# Single and Paired Swaps in a Minibinder against Acylphosphatase

The target was acylphosphatase from *Sediminimonas*.

Target sequence: MTGISAKQVQISGRVQGVSYRAWAQRAARRRGIKGWVRNMPDGTVMAHLEGPQDAVRGLINDLRGGPAMASVKDIEQSPAAPEGAESFEVVG

Starting minibinder sequence: SLKNYILSKRQKKKLKEYLKKGGKKYYKEFKKIVLKLAKKKGVKLTKEEIDKIVYWLLLIFFPKIERGEKITEKEIERYVFRAYFNQ

Predicted structure:
Amino acid sequence: MTGISAKQVQISGRVQGVSYRAWAQRAARRRGIKGWVRNMPDGTVMAHLEGPQDAVRGLINDLRGGPAMASVKDIEQSPAAPEGAESFEVVG
Amino acid sequence: SLKNYILSKRQKKKLKEYLKKGGKKYYKEFKKIVLKLAKKKGVKLTKEEIDKIVYWLLLIFFPKIERGEKITEKEIERYVFRAYFNQ
Repeated sequence: MTGISAKQVQISGRVQGVSYRAWAQRAARRRGIKGWVRNMPDGTVMAHLEGPQDAVRGLINDLRGGPAMASVKDIEQSPAAPEGAESFEVVG
Repeated sequence: SLKNYILSKRQKKKLKEYLKKGGKKYYKEFKKIVLKLAKKKGVKLTKEEIDKIVYWLLLIFFPKIERGEKITEKEIERYVFRAYFNQ
């Protein structure tokens, strides 16, 4: 409970159709982060990130890189309601 | 705190697009709940802060919005409280 952060992120750039969500899932799992990642109709990727504050911050930094075919232009963050997620899943 | 919590230029453009695509009723409903909770907590919000909170709510509730499903006031209120007024 103490130290758990929940964030929503919106990731812009060439991030759909380039295996970005699968890459993000692996990155989240490496850091023990729970939540989900989803393609949006506007071409961005959305994610819910729930875990220790330092790990969430580290993942957000990782997300700027992505897989080789991706090109991240920007990541916007928002506070999020904790979901109590037990895994990290690609949900759409 | 929510100070300087405002939409980027890209996000403002996306908000306008969402509103044109039928998002106005959800915007109004989300705004009502955000203002209700802000008043309860003694917090005054600027228009810019409200727009940013509601923009993110549109993104969070996108699956239900896409399917045309009803989003209950209790659902919205619980999320807004836990995301913005209980942290």

All structures, and all changes in binding described below, were computed; none was measured.

## A83G

Applied to the parent, A83G was predicted to disfavor binding, by a large margin. Ala83 sat on the binder's helix 4, where its small side chain packed against the target's Ala80 and Ala81. Glycine has no side chain to offer there, and the model gave no trustworthy placement for the new residue. The likely reason is the loss of a small nonpolar contact, perhaps along with some helix stability. Ala83 was retained.

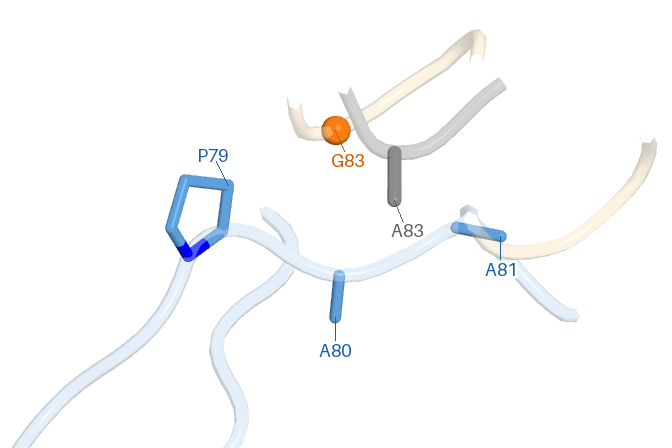
Close-up of A83G laid onto the earlier design's pose, with the old side chain in gray, the new residue in orange and the target's Pro79, Ala80 and Ala81 in blue. Dashes in these pictures mark polar contacts in a single prediction; the description keeps to bonds found in a majority of the models.

## Y79K

Variant Y79K was annotated as strongly affinity-lowering, again by prediction. Tyr79, also on helix 4, had packed on the target's Ala80 and Ala81, and its side chain had hydrogen-bonded to the backbone of Ala81. The modelled position of Lys79 was too uncertain to assign it contacts. Lysine brings a charge but no aromatic ring, so the loss of a broad, flat surface against the two alanines may explain the drop. The parent kept Tyr79.

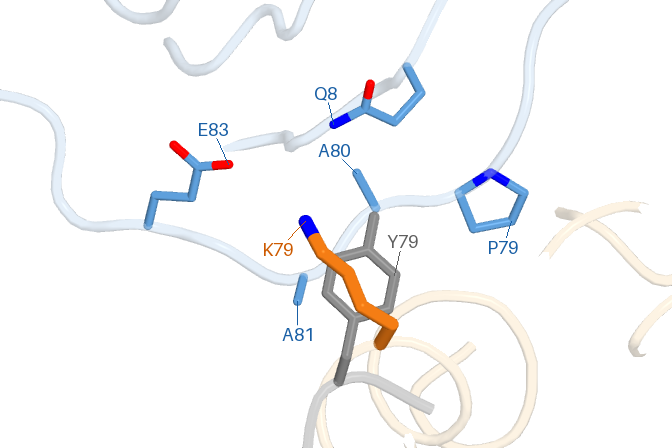
Close-up of Y79K laid onto the earlier design's pose, near the target's Ala80 and Ala81.

## Q87T

Under Q87T, the interface with the target was predicted to become much weaker. Gln87 lay in the loop at the binder's C-terminal end, and its side chain had hydrogen-bonded to the backbone of the target's Ala80. No dependable contact could be read for Thr87. Threonine is also polar but considerably shorter, so it may not have reached the same partner. The design was set aside and Gln87 stayed.

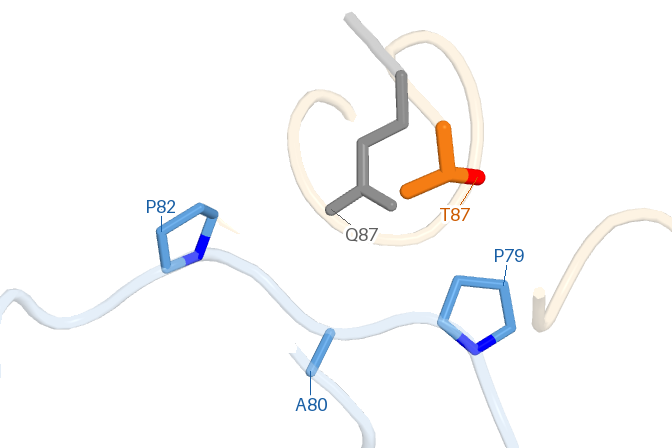
Close-up of Q87T laid onto the earlier design's pose, near the target's Pro79, Ala80 and Pro82.

## Q11G

What Q11G produced, where the target was concerned, was much weaker predicted binding. On helix 1, Gln11 had packed against the target's Glu76, a strand residue. Glycine removed that side chain entirely, and the model did not settle on a reliable arrangement around it. The loss of a polar side chain beside a charged target residue is a plausible cause, though glycine can also loosen a helix. Gln11 was kept.

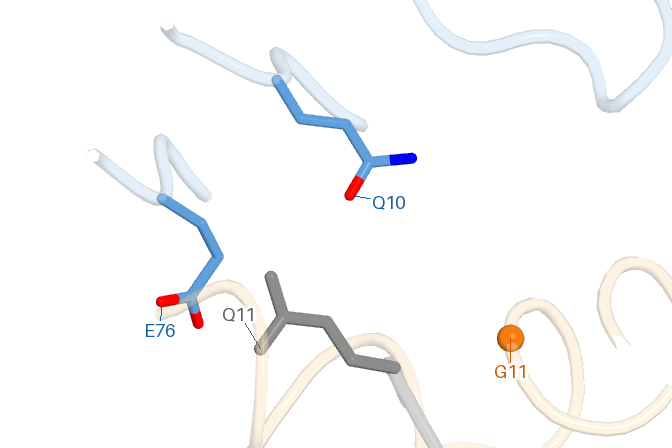
Close-up of Q11G laid onto the earlier design's pose, near the target's Gln10 and Glu76.

## Y18F

With Y18F in place, predicted binding fell steeply. Tyr18 sat on helix 1 and had hydrogen-bonded to the target's Asp42. Phenylalanine keeps the aromatic ring and lacks only the hydroxyl, yet its placement at the interface could not be modelled with confidence. The small size of the swap suggests that the hydroxyl mattered: without it, the side chain had no means of hydrogen-bonding to the charged aspartate. Tyr18 remained in the parent.

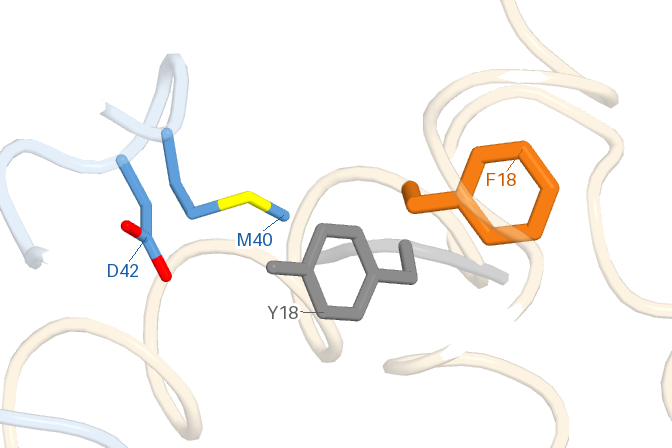
Close-up of Y18F laid onto the earlier design's pose, near the target's Met40 and Asp42.

## Y5M + Y79V

Entry type: variant. Change: Y5M + Y79V. Verdict: predicted to be strongly destabilizing for binding. Tyr5, in the N-terminal loop, had hydrogen-bonded to the target's Ser78 and packed on Pro79. Tyr79 had covered the target's Ala80 and Ala81 and hydrogen-bonded to the backbone of Ala81. Neither replacement had a clear modelled position. Both swaps exchanged an aromatic, hydrogen-bonding side chain for a purely nonpolar one, which may account for the loss, but the pair did not show how much each contributed. Both tyrosines were kept.

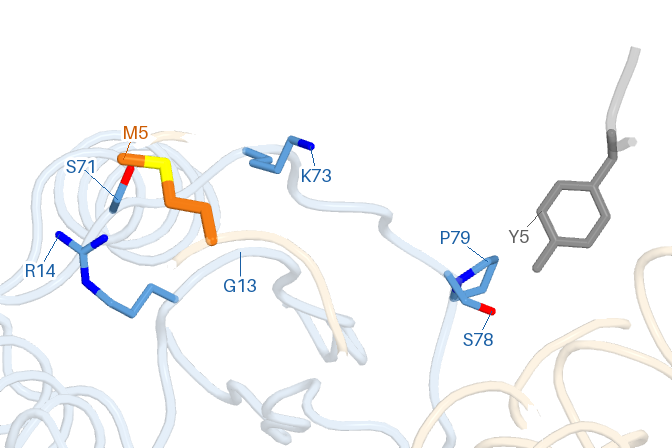
Close-up of the Y5M swap laid onto the earlier design's pose, near the target's Ser78 and Pro79.

## K14R

Applied to the parent, K14R was predicted to favor binding, and the improvement was plain. Lys14, on helix 1, had only packed against the target's Asp42. Arg14 formed a salt bridge with that aspartate and also hydrogen-bonded to the target's Ser12. Both side chains are positively charged, so charge alone does not separate them; arginine's broader head group was probably better able to serve two partners at once. The swap was carried forward, and Arg14 became part of the parent.

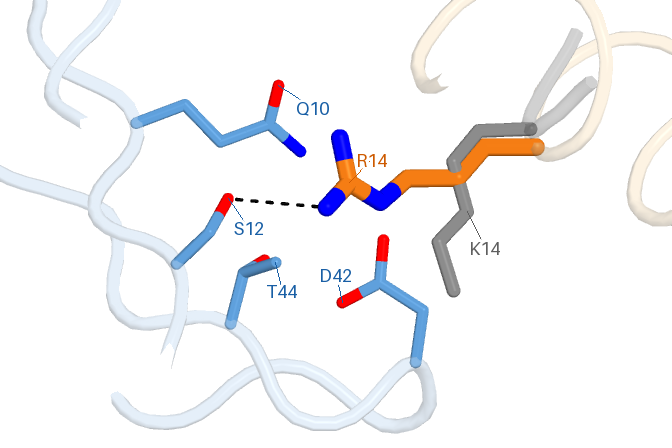
Close-up of K14R, near the target's Ser12, Asp42 and Thr44.

## P63L

Variant P63L was annotated as strongly affinity-lowering in the prediction. Pro63 lay on helix 3 and made only marginal contact with the target's Arg38, so little direct binding surface was at stake. Leu63 could not be placed reliably. Since the old contact was so slight, the cause may lie in the binder itself: proline restrains the backbone in a way leucine cannot. Pro63 was retained.

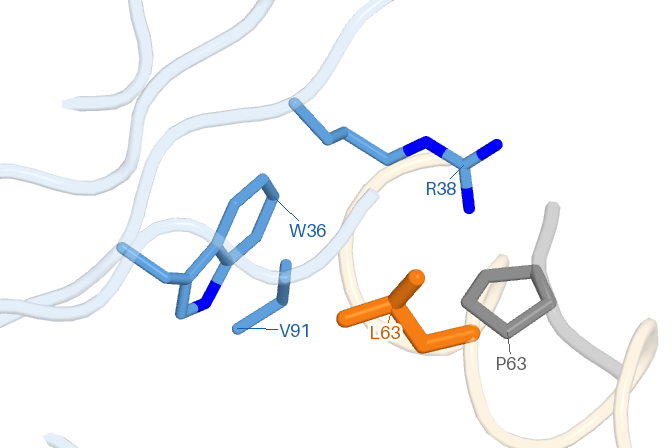
Close-up of P63L, near the target's Trp36, Arg38 and Val91.

## E17K + F62Y

Under E17K + F62Y, the interface with the target was predicted to become stronger, by a plain margin. Residue 17, on helix 1, had no steady contact with the target as either glutamate or lysine. On helix 3, Tyr62 packed on the target's Met40 and Pro41 just as Phe62 had. Nearby, the binder's Arg14 now packed on Asp42 and its Tyr18 on Met40. Replacing a negative charge with a positive one on the helix that faces Asp42 may have helped, but the two swaps were made together and the credit cannot be divided. Both entered the parent.

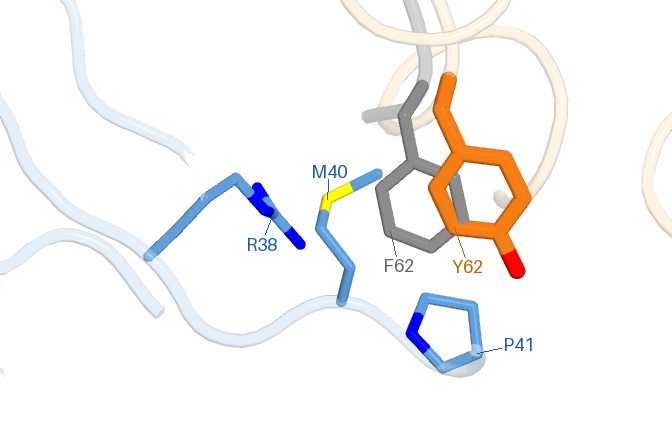
Close-up of the F62Y swap, near the target's Arg38, Met40 and Pro41.

## L59F + R82I

What L59F + R82I produced, where the target was concerned, was much weaker predicted binding. Leu59, on helix 3, had packed on the target's Met46. Arg82, on helix 4, had packed on Ala81 and Pro82, with its side chain hydrogen-bonded to the backbone of Pro82. No firm contacts could be assigned to either new residue. Phenylalanine may have been too bulky beside Met46, while isoleucine gave up arginine's charge; the paired design could not show which change did the harm. The parent was unchanged.

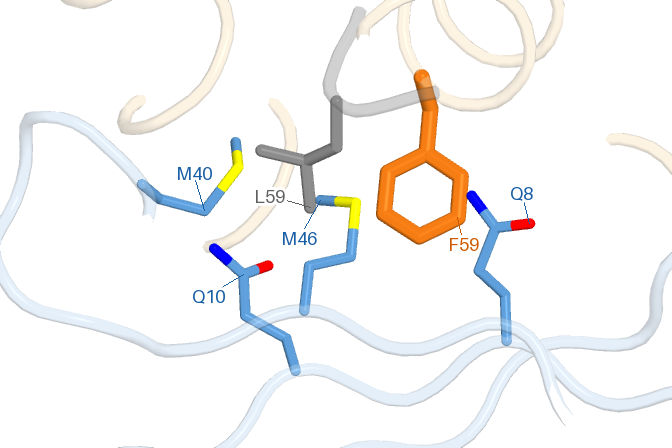
Close-up of the L59F swap, near the target's Met40 and Met46.

## K21M

With K21M in place, predicted binding rose plainly. Lys21, toward the end of helix 1, had made no more than fleeting contact with the target's Pro41. Met21 packed on that proline, and the binder's Leu59 gained packing on the target's Met40. Methionine is long, flexible and nonpolar, so it probably suited the proline surface better than a charged lysine did. Met21 was carried into the parent.

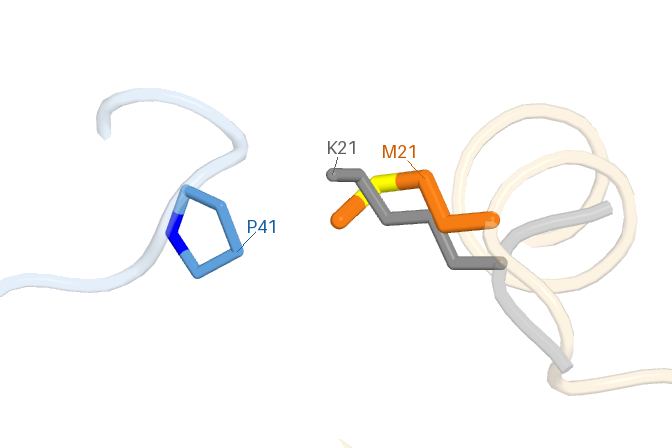
Close-up of K21M, near the target's Pro41.

## Y55F

Entry type: variant. Change: Y55F. Verdict: predicted to be strongly destabilizing for binding. Tyr55, on helix 3, had both packed on the target's Gln10 and hydrogen-bonded to it. Phe55 kept the packing but lost the hydrogen bond. Here the old and new contacts differed by that one interaction, so the likeliest explanation is that a polar glutamine was left facing a ring that could not satisfy it. Tyr55 stayed.

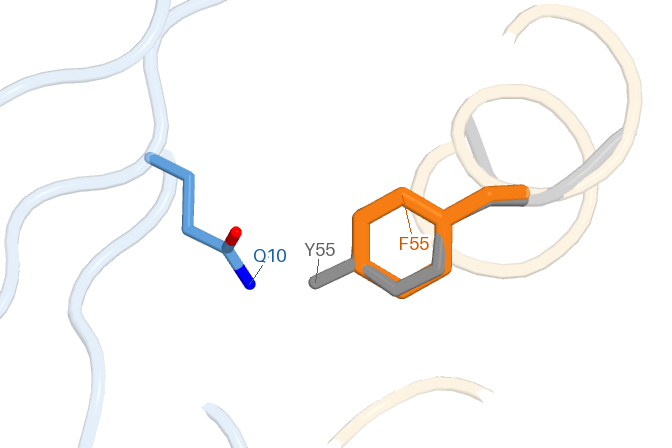
Close-up of Y55F, near the target's Gln10.

## I60V

Applied to the parent, I60V was predicted to be binding-neutral. Ile60, on helix 3, had packed on the target's Gln8, and Val60 did the same. Elsewhere, the binder's Leu59 no longer packed on the target's Met40, with no visible cost overall. Valine is only slightly smaller than isoleucine and equally nonpolar, which probably explains why so little changed. The swap was not carried forward.

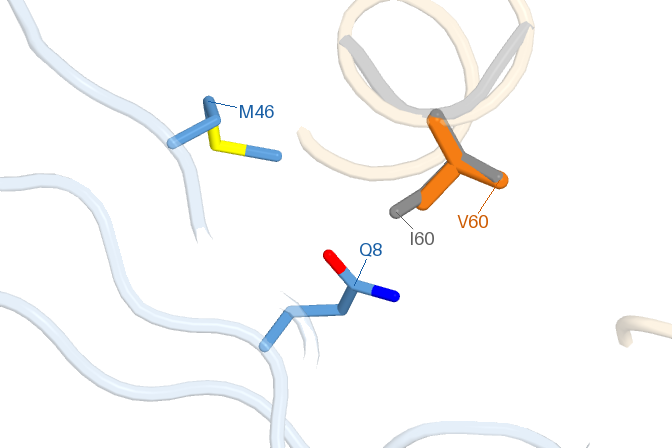
Close-up of I60V, near the target's Gln8 and Met46.

## R82K

Variant R82K was annotated as affinity-preserving, as far as the prediction could tell. On helix 4, Arg82 had packed on the target's Ala81 and Pro82 and hydrogen-bonded through its side chain to the backbone of Pro82. Lys82 kept only the packing on Ala81. Losing two contacts without a penalty suggests that neither was critical here; the positive charge and the remaining packing may have been enough. The parent kept Arg82.

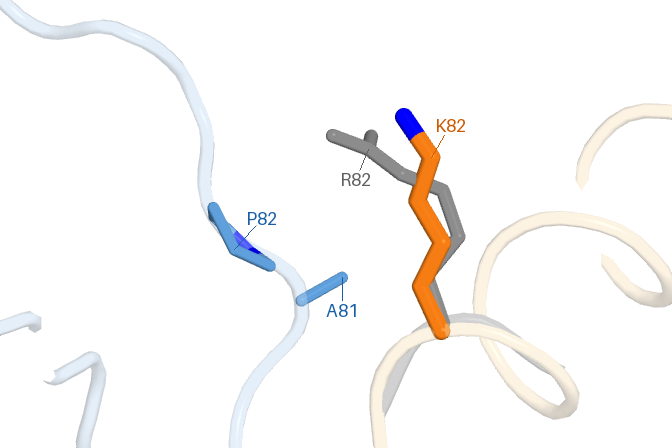
Close-up of R82K, near the target's Ala81 and Pro82.

## Q11L + I60V

Under Q11L + I60V, the interface with the target was predicted to become much weaker. Gln11 had packed on the target's Glu76 from helix 1, and Ile60 on Gln8 from helix 3. Neither new side chain could be located with assurance. I60V alone had left this same parent level, so the loss points to Q11L, or to the combination. Leucine is similar in size to glutamine but nonpolar, and may have been a poor neighbor for a charged glutamate. Gln11 and Ile60 were both retained.

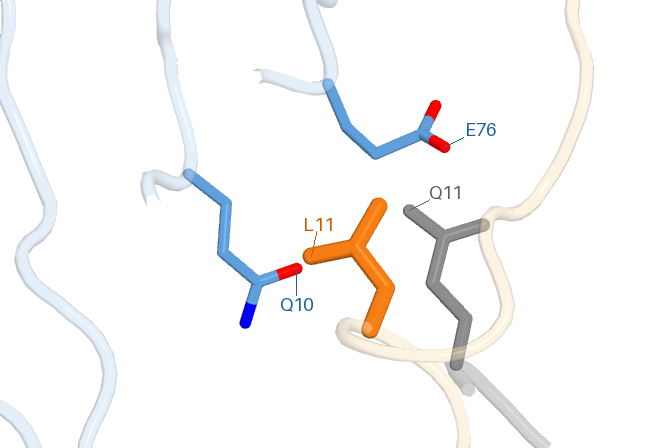
Close-up of the Q11L swap laid onto the earlier design's pose, near the target's Gln10 and Glu76.

## E29K

What E29K produced, where the target was concerned, was unaltered predicted binding. Residue 29 lay on helix 2 and had no lasting contact with the target as either glutamate or lysine. The binder's Arg14 gained a hydrogen bond to the target's Ser12, but this brought no overall improvement. Distance from the target probably explains why even a reversal of charge passed unnoticed. Glu29 was kept.

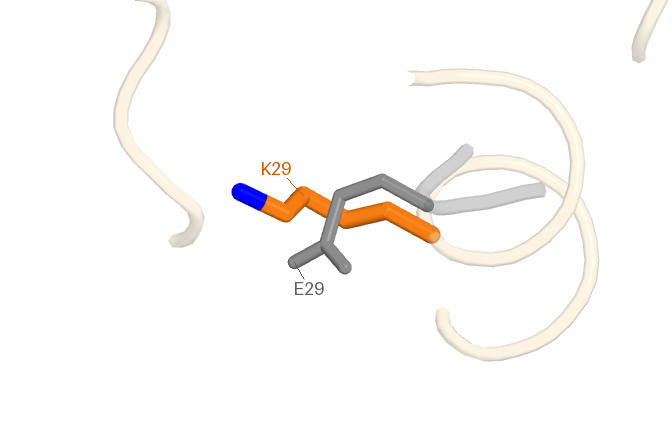
Close-up of E29K, with no target residue close enough to be drawn.

## V54A

With V54A in place, predicted binding rose plainly. Residue 54, on helix 3, did not steadily touch the target before or after the swap. The one recorded gain was again a hydrogen bond from the binder's Arg14 to the target's Ser12. E29K had shown the same gain while binding stayed level, so that bond is not a sufficient explanation. The smaller alanine may have eased packing within the binder, but the contacts do not establish this. Ala54 was carried into the parent.

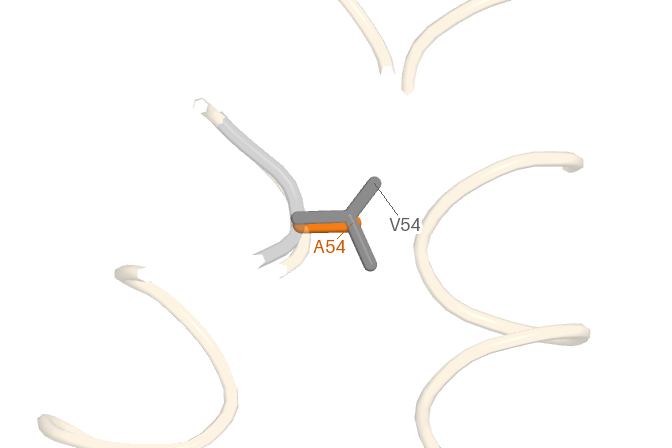
Close-up of V54A, with no target residue close enough to be drawn.

## P63E

Entry type: variant. Change: P63E. Verdict: predicted to be strongly destabilizing for binding. By this stage Pro63, on helix 3, packed on the target's Arg38. Glu63 replaced that packing with a salt bridge to the same arginine, an apparently favorable match of charges. Meanwhile, the binder's Arg82 lost its packing on the target's Pro82. The new salt bridge evidently did not compensate, and the loss of proline's backbone restraint remains a plausible reason. Pro63 stayed.

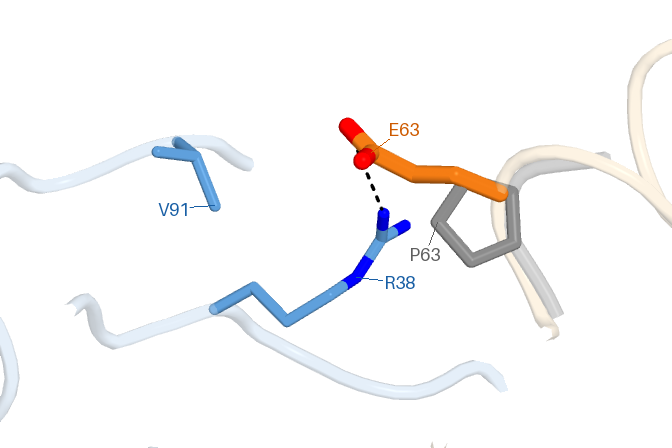
Close-up of P63E, near the target's Arg38 and Val91.

## P63I

Applied to the parent, P63I was predicted to disfavor binding, again by a large margin. Ile63 still packed on the target's Arg38, as Pro63 had, and the binder's Tyr62 gained packing on that arginine. On helix 4, however, the binder's Tyr84 lost its hydrogen bond to the target's Ser78. Local contact was therefore preserved while binding was predicted to suffer, which again fits a role for proline in shaping the backbone. The parent kept Pro63.

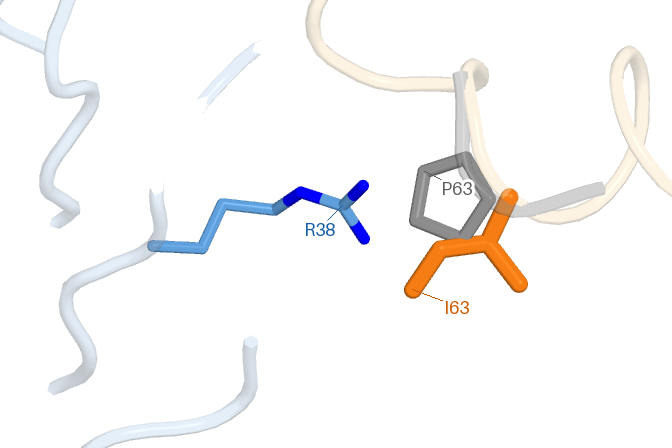
Close-up of P63I, near the target's Arg38.

## The Resulting Binder

The best design overall was the one reached with V54A, which combined K14R, E17K, F62Y, K21M and V54A. It was predicted to bind far better than the starting minibinder, and its interface was modelled with confidence.

Final minibinder sequence: SLKNYILSKRQKKRLKKYLKMGGKKYYKEFKKIVLKLAKKKGVKLTKEEIDKIAYWLLLIFYPKIERGEKITEKEIERYVFRAYFNQ

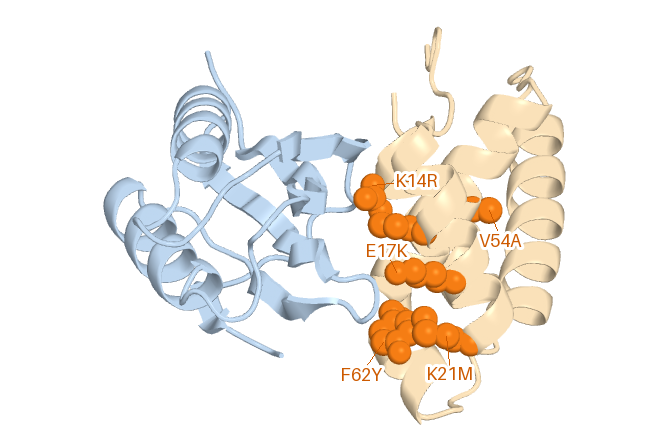
The whole final complex, with the target in pale blue, the binder in pale orange and the side chains that differ from the start shown as orange spheres.

## What This Target Wants from a Binder

The predictions favor a binder that places positive charge and hydrogen-bonding groups around the target's Asp42. Arginine at binder position 14 was preferred to lysine, and Tyr18 appeared to need its hydroxyl. Lysine at position 17 packed on Asp42 in the final model, but it arrived together with Tyr62, so its own value is unproven. Beside this charged patch, the target's Met40 and Pro41 accepted nonpolar and aromatic surface: methionine was favored at position 21, and tyrosine was at least compatible at position 62.

Along the target's strands, position 55 called for tyrosine, whose hydroxyl could meet Gln10. Position 11 favored glutamine beside Glu76; glycine failed there, and leucine very probably did. Position 60 tolerated either isoleucine or valine. Trp56 made the broadest set of contacts, reaching from Gln8 to Ser78, and is sensibly kept, although it was never varied.

At the target's alanine- and proline-rich segment, the predictions favored Ala83 and an aromatic residue at position 79. Tyr5 also looks worth keeping, though it was changed only together with Tyr79. Position 82 accepted arginine or lysine; isoleucine was tried only alongside L59F, so its fault is uncertain. Gln87 was preferred to threonine, yet its contact was absent from the final model, and its role is less clear.

Two positions warn against judging by contacts alone. Pro63 should be left in place, since leucine, glutamate and isoleucine all carried a large predicted penalty, even where a salt bridge or packing was present. Ala54 was favored without touching the target at all. The main things to avoid are removing a tyrosine hydroxyl that meets a polar target residue, leaving Glu76 without a polar neighbor, and trading the proline on helix 3 for a new local contact.